Scientist: How does a binder grip a surface where glutamates and lysines, which like water, lie beside exposed greasy side chains? That is the problem with this cupredoxin domain-containing protein from a Bdellovibrionales bacterium.

The target is: MTKSHFILFLLNLLIFATSLEASQYSLETKNGYFFPEVIEIPANEKVILLVKNTGSEAEEFESLELNREKIVLPGKTIKVKLGPLKPGEYSFFGEFHPNTANGKILVK

The starting minibinder is: QKKLQRDDDDDLDGPDAFIVKVVRKLADKYKETKANLRIEYKKQGKSPAAFEIAADPLRIEAQAQMKELIEELKKLL

Predicted starting complex, target first:
Amino acid sequence: MTKSHFILFLLNLLIFATSLEASQYSLETKNGYFFPEVIEIPANEKVILLVKNTGSEAEEFESLELNREKIVLPGKTIKVKLGPLKPGEYSFFGEFHPNTANGKILVK
Amino acid sequence: QKKLQRDDDDDLDGPDAFIVKVVRKLADKYKETKANLRIEYKKQGKSPAAFEIAADPLRIEAQAQMKELIEELKKLL
């Protein structure tokens, strides 16, 4: 193994090690809506859903299927810990705008 | 599951955590009132659409109360 091959091998190990951070997915809530309405996440691993409220009203991210309810104040971002989940669709809604604030987590 | 996990103040500093606790009380009262209305409309045989129309004033009032409370607490904290 030449020095250049050894260095490339070590660099690939470093890149792999830095990729072990928890996966993060972004969700925006704004005045009674979620964006996007469908978020895909991988099955069988823990992820973090970042919910940023860019509107002027409080909202509550709520899901019976995900076993979560968490308030996000205007202008703030919260973390919602998800998984490990089996493949499937998991709905969520905004308790303070249930007619418009709807979405789902698609787990593959 | 009917028992939902709450981590409302995990990501927030002291003032925002306090505001969330107060807003949580308003939210829980609204959710209870709405749940009781849903049960009553179901007993009367009314449609889900009729319930949503009747529930909307409750939601509007709750949002106005939460908005005013958040603004007032931000002035104090």

Colleague: Its opening loop follows a target strand, and two helices cover the neighboring surface. Every structure here, and every gain, loss or tie, is a computed estimate rather than a measurement. Each round alters the parent, the best binder so far, and only an improvement replaces it.

Scientist: Take binder glutamine 5 to asparagine with glutamate 52 to isoleucine. Gln5 pairs backbones with target Asn67 and Glu69 and hydrogen-bonds to Arg68; Glu52 grazes target Asn99. Is predicted binding tighter or weaker?

Colleague: About equal, so the parent stays. Asn5 keeps the backbone pairing, which may be what matters, and leans on Asn67 instead of Arg68. Ile52 remains peripheral.

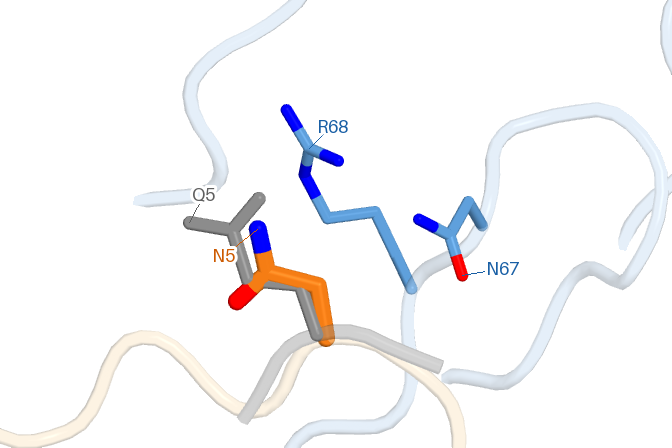
Glutamine 5 to asparagine near target Asn67 and Arg68, with the old side chain gray, the new orange and target residues blue. The close-ups each come from a single predicted structure, whose polar contacts are dashed; the text follows the consensus of the predictions, so the two can differ.

Scientist: Should I prioritize alanine 27 to valine? Ala27, in the first helix, rests on target Phe96.

Colleague: Yes, predicted binding rises, and this becomes the parent. Val27 reaches both Ile71 and Phe96, probably filling space between those greasy target residues. Binder Tyr30 and Arg59 also gain hydrogen bonds.

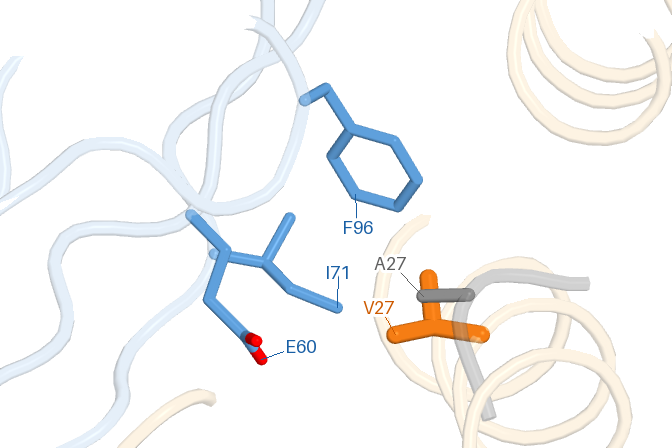
Alanine 27 to valine, with target Glu60, Ile71 and Phe96.

Scientist: Explain what leucine 4 to arginine does. Leu4, in the loop, lies against target Glu62, Leu64 and Asn67 through Glu69.

Colleague: It leaves predicted binding about unchanged. Arg4 keeps those contacts and forms salt bridges with Glu62 and Glu69. The cost of pulling charges from water may cancel the benefit.

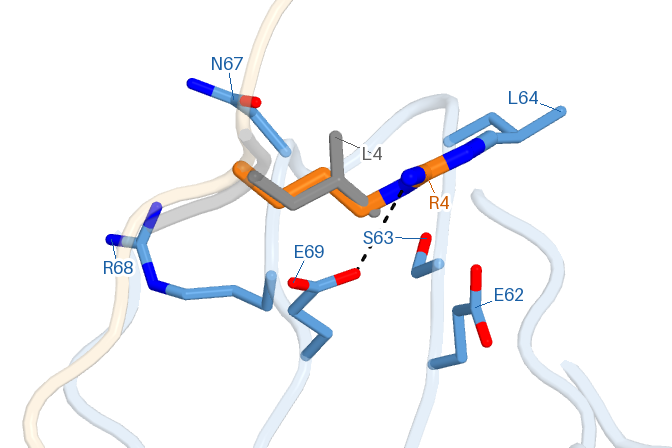
Leucine 4 to arginine, with target Glu62, Leu64 and Glu69.

Scientist: Is binding lost with isoleucine 39 to alanine? Ile39 has no steady target contact.

Colleague: No, it's predicted to hold. Ala39 makes none either, so the interface probably doesn't notice.

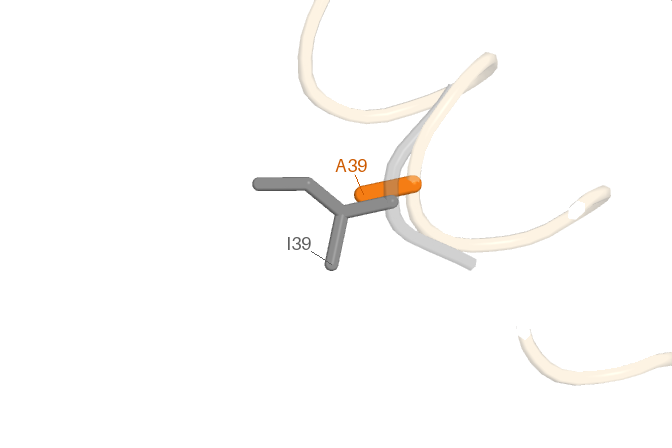
Isoleucine 39 to alanine, with no target residue close enough to draw.

Scientist: How do aspartate 7 to glutamine and isoleucine 70 to threonine compare with the parent? Asp7 brushes target Lys70 and Lys81; Ile70, in the second helix, meets target Leu73.

Colleague: Predicted binding is weaker. Gln7 gains contacts with Arg68 and Lys81, but Thr70 hardly reaches Leu73. Losing that hydrophobic contact could be the cost, though the swaps aren't separated.

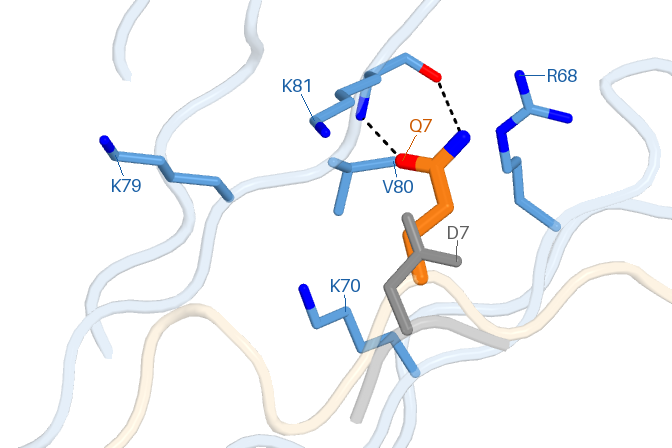
Aspartate 7 to glutamine, with target Arg68, Lys70 and Lys81.

Scientist: Is aspartate 8 to glutamate with arginine 59 to leucine worth making? Asp8 has no steady contact here; Arg59 lies on target Phe96 and Pro98 and hydrogen-bonds to Phe96's backbone.

Colleague: No, predicted binding falls sharply. Neither new residue holds the target, and binder Tyr30 loses target Glu95 and Phe96. Leucine lacks arginine's reach and side-chain hydrogen bonding, a plausible cause, but Glu8 may contribute.

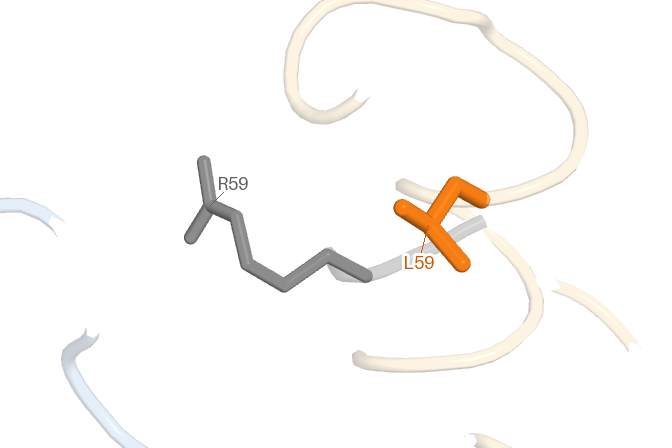
Arginine 59 to leucine, with the old binder laid onto the new pose and no target residue close enough to draw.

Scientist: What does leucine 4 to arginine do alongside arginine 6 to histidine? Leu4 covers the target patch around Leu64, and Arg6 forms a salt bridge with target Glu69.

Colleague: Modelled binding stays about level. His6 scarcely meets Glu69, while Arg4 pairs with it and drops its other contacts. One arginine may be substituting for the other.

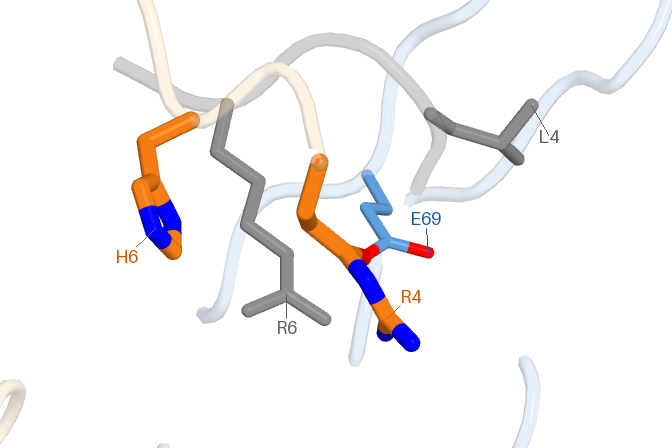
Leucine 4 to arginine and arginine 6 to histidine near target Glu69, with the old binder laid onto the new pose.

Scientist: Does binding suffer with aspartate 7 to glycine plus alanine 62 to threonine? Asp7 only skims target Lys70 and Lys81, and Ala62 skims target Phe96.

Colleague: No, a gain is predicted, and both swaps enter the parent. Gly7 makes a backbone hydrogen bond to Lys70, and Thr62 settles on Phe96. Binder Asp8 and Val20 now touch target Ile71, and binder Leu12 touches target Lys76. Glycine's flexibility may seat the loop while threonine fills a gap; neither earns the credit alone.

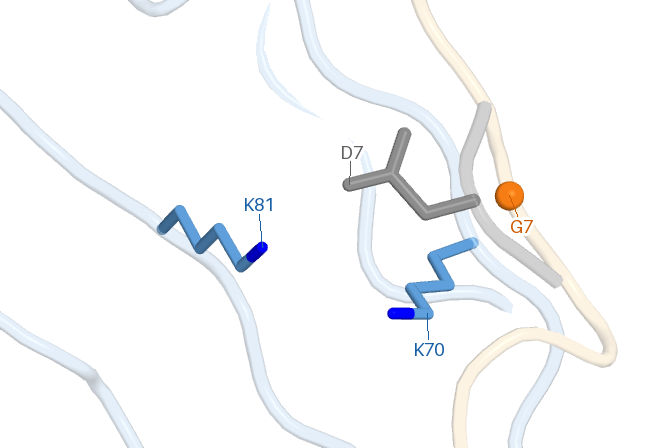
Aspartate 7 to glycine, with target Lys70 and Lys81.

Scientist: On this parent, does leucine 4 to arginine bind more or less avidly? Leu4 touches target Leu64 and Asn67 through Glu69.

Colleague: Less avidly, by prediction. Arg4 bridges to Glu62 and Glu69 but abandons the rest, and the new contacts of binder Asp8, Leu12 and Val20 vanish. A swap tolerated earlier seems to disturb this loop's closer fit.

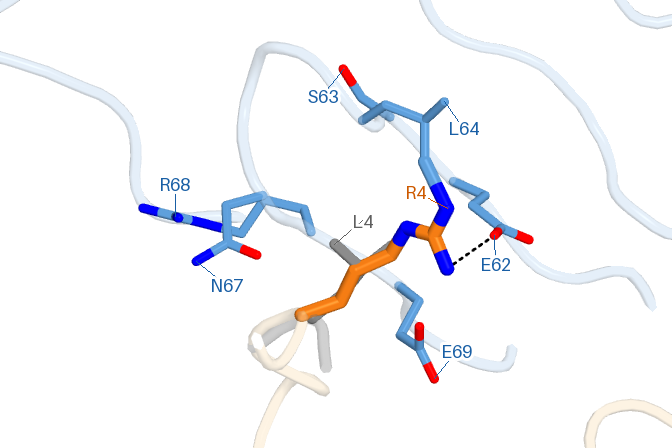
Leucine 4 to arginine, with target Glu62, Leu64 and Glu69.

Scientist: Would you prioritize glutamine 5 to proline? Gln5 pairs with the backbone of target Asn67 and Glu69 and contacts Arg68.

Colleague: No, expected binding drops. Pro5 makes only a backbone hydrogen bond to Arg68, and binder Leu4 loses much of its packing. Proline has no backbone NH, so it probably breaks the pairing that asparagine preserved.

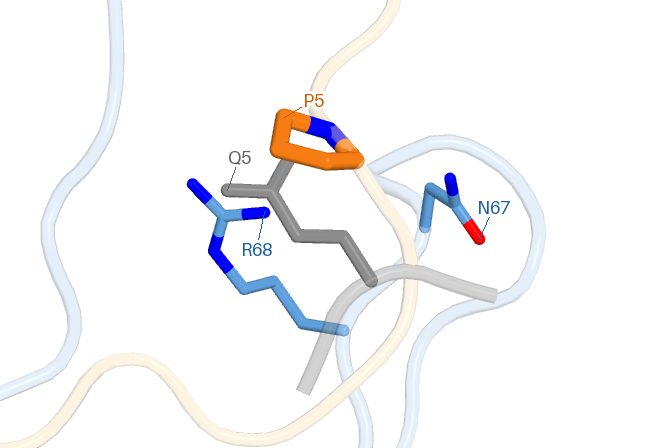
Glutamine 5 to proline near target Asn67 and Arg68, with the old binder laid onto the new pose.

Scientist: What is the effect of proline 48 to glutamine? Pro48, in the second helix, has no lasting target contact.

Colleague: Essentially none on predicted binding. Gln48 also stays off the interface.

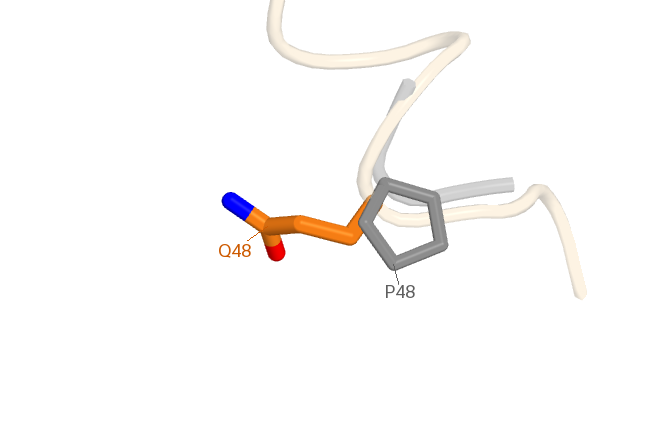
Proline 48 to glutamine, with no target residue close enough to draw.

Scientist: Is binding lost with methionine 66 to tryptophan? Met66 nestles against target Ala58 and Phe96.

Colleague: Yes, the predicted decline is large. Trp66 touches both, but binder Tyr30, Arg59 and Ile70 lose contacts with target Glu95, Pro98 and Leu73, respectively. The rigid ring probably pries apart surfaces that flexible methionine lets close.

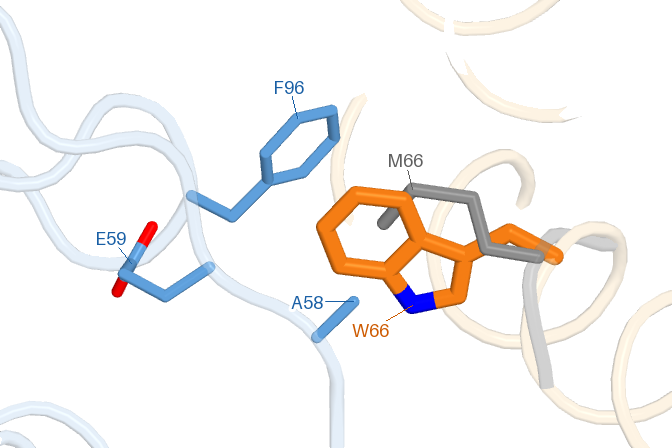
Methionine 66 to tryptophan, with target Ala58, Glu59 and Phe96.

Scientist: Is leucine 4 to arginine with lysine 74 to glutamate tighter or weaker than the parent? Leu4 sits on target Leu64 and its neighbors; Lys74 grazes target Pro74.

Colleague: Weaker, in the prediction. Arg4 holds only Glu69, Glu74 has no steady contact, and the binder loop sheds hydrogen bonds. Arg4 alone hurt this parent, so it may suffice as the explanation.

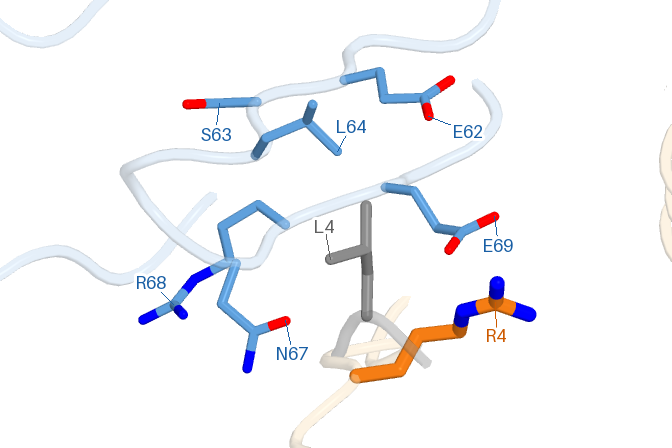
Leucine 4 to arginine, with target Leu64, Asn67 and Glu69.

Scientist: Does isoleucine 39 to alanine deserve priority on this parent? Ile39 is still off the interface.

Colleague: Not particularly; predicted binding is much the same. Ala39 likewise finds no partner.

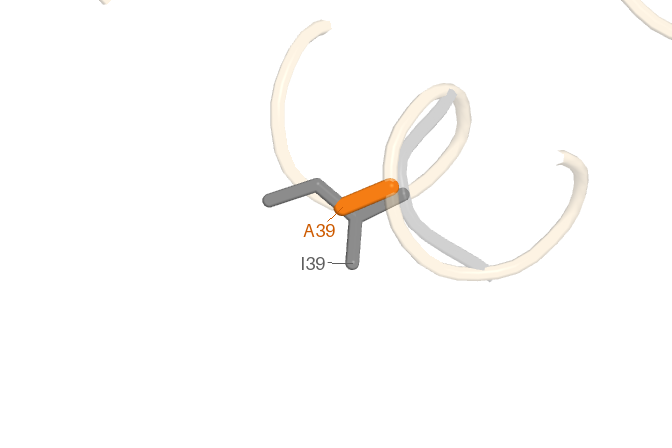
Isoleucine 39 to alanine, with no target residue close enough to draw.

Scientist: Tell me what threonine 62 to isoleucine does. Thr62 presses on target Phe96.

Colleague: Computed binding barely moves. Ile62 keeps that contact, while binder Arg59 and Gln63 lose hydrogen bonds to Phe96's backbone. A greasier contact may offset those losses.

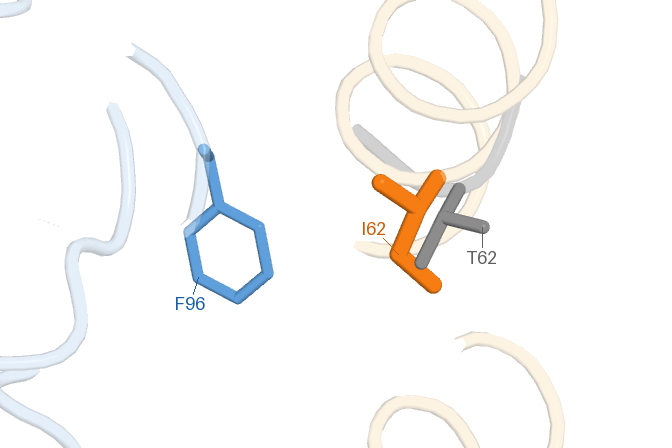
Threonine 62 to isoleucine, with target Phe96.

Scientist: Do arginine 24 to glutamate and isoleucine 70 to threonine cost binding? Arg24 pairs with target Glu60 and rests on Ile71; Ile70 meets target Leu73.

Colleague: Yes, predicted binding declines. Glu24 keeps Ile71 but loses the salt bridge, putting negative charge near target glutamates. Thr70 again pulls back from Leu73. Either could be responsible.

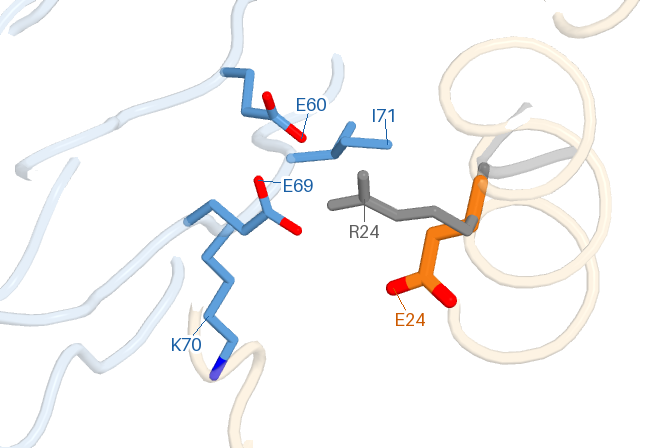
Arginine 24 to glutamate, with target Glu60, Glu69 and Ile71.

Scientist: Does aspartate 11 to glutamate bind more or less avidly? Asp11 forms a salt bridge with target Lys70, touches Lys79 and hydrogen-bonds to its backbone.

Colleague: Less avidly, the prediction says. Glu11 still touches Lys79 but loses both polar bonds, and binder Gly7's bond to target Lys70 goes too. The charge is identical, so the extra carbon probably misplaces it.

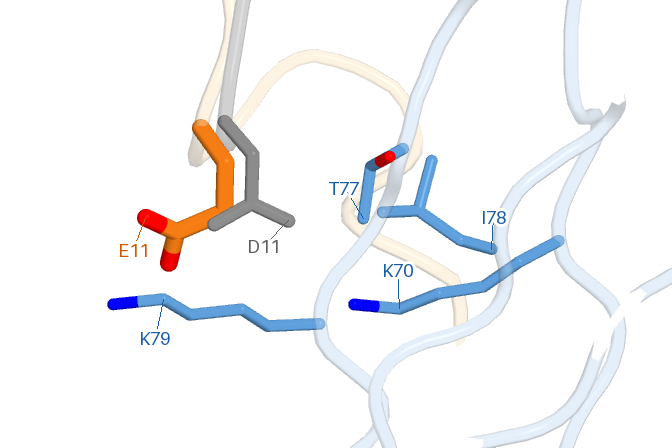
Aspartate 11 to glutamate, with target Lys70, Ile78 and Lys79.

Scientist: Which design comes out best?

Colleague: The one carrying alanine 27 to valine, aspartate 7 to glycine and alanine 62 to threonine. It is predicted to bind far better than the start, with a confidently modelled interface: QKKLQRGDDDDLDGPDAFIVKVVRKLVDKYKETKANLRIEYKKQGKSPAAFEIAADPLRIETQAQMKELIEELKKLL

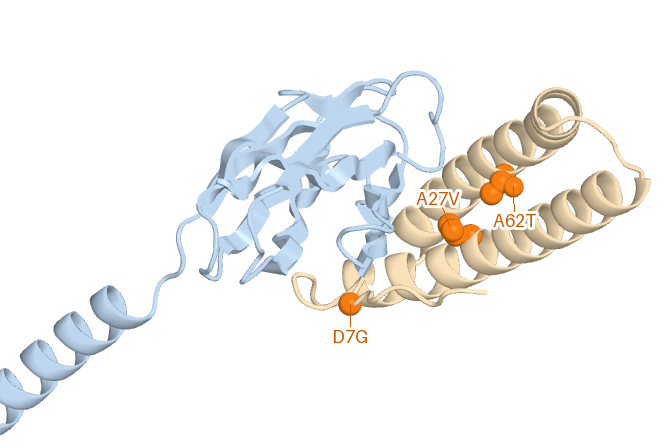
The whole final complex, target pale blue and binder pale orange, with side chains that differ from the start as orange spheres.

Scientist: So what does this target want?

Colleague: The predictions favor snug, moderately sized side chains over its Ile71, Leu73 and Phe96: on the binder, valine at 27, threonine or isoleucine at 62, methionine at 66 and probably isoleucine at 70. Along the target strand, they favor a binder loop with leucine at 4, a backbone able to pair at 5, probably glycine at 7, and short aspartate at 11. Binder Arg24 facing target Glu60, and binder Arg59 reaching target Phe96's backbone, look worth keeping, though neither changes alone.

They argue against proline at binder position 5, tryptophan at 66, glutamate at 11 and, in the best design, arginine at 4. Added bulk or an extra salt bridge seems a poor bargain when it unseats neighboring contacts.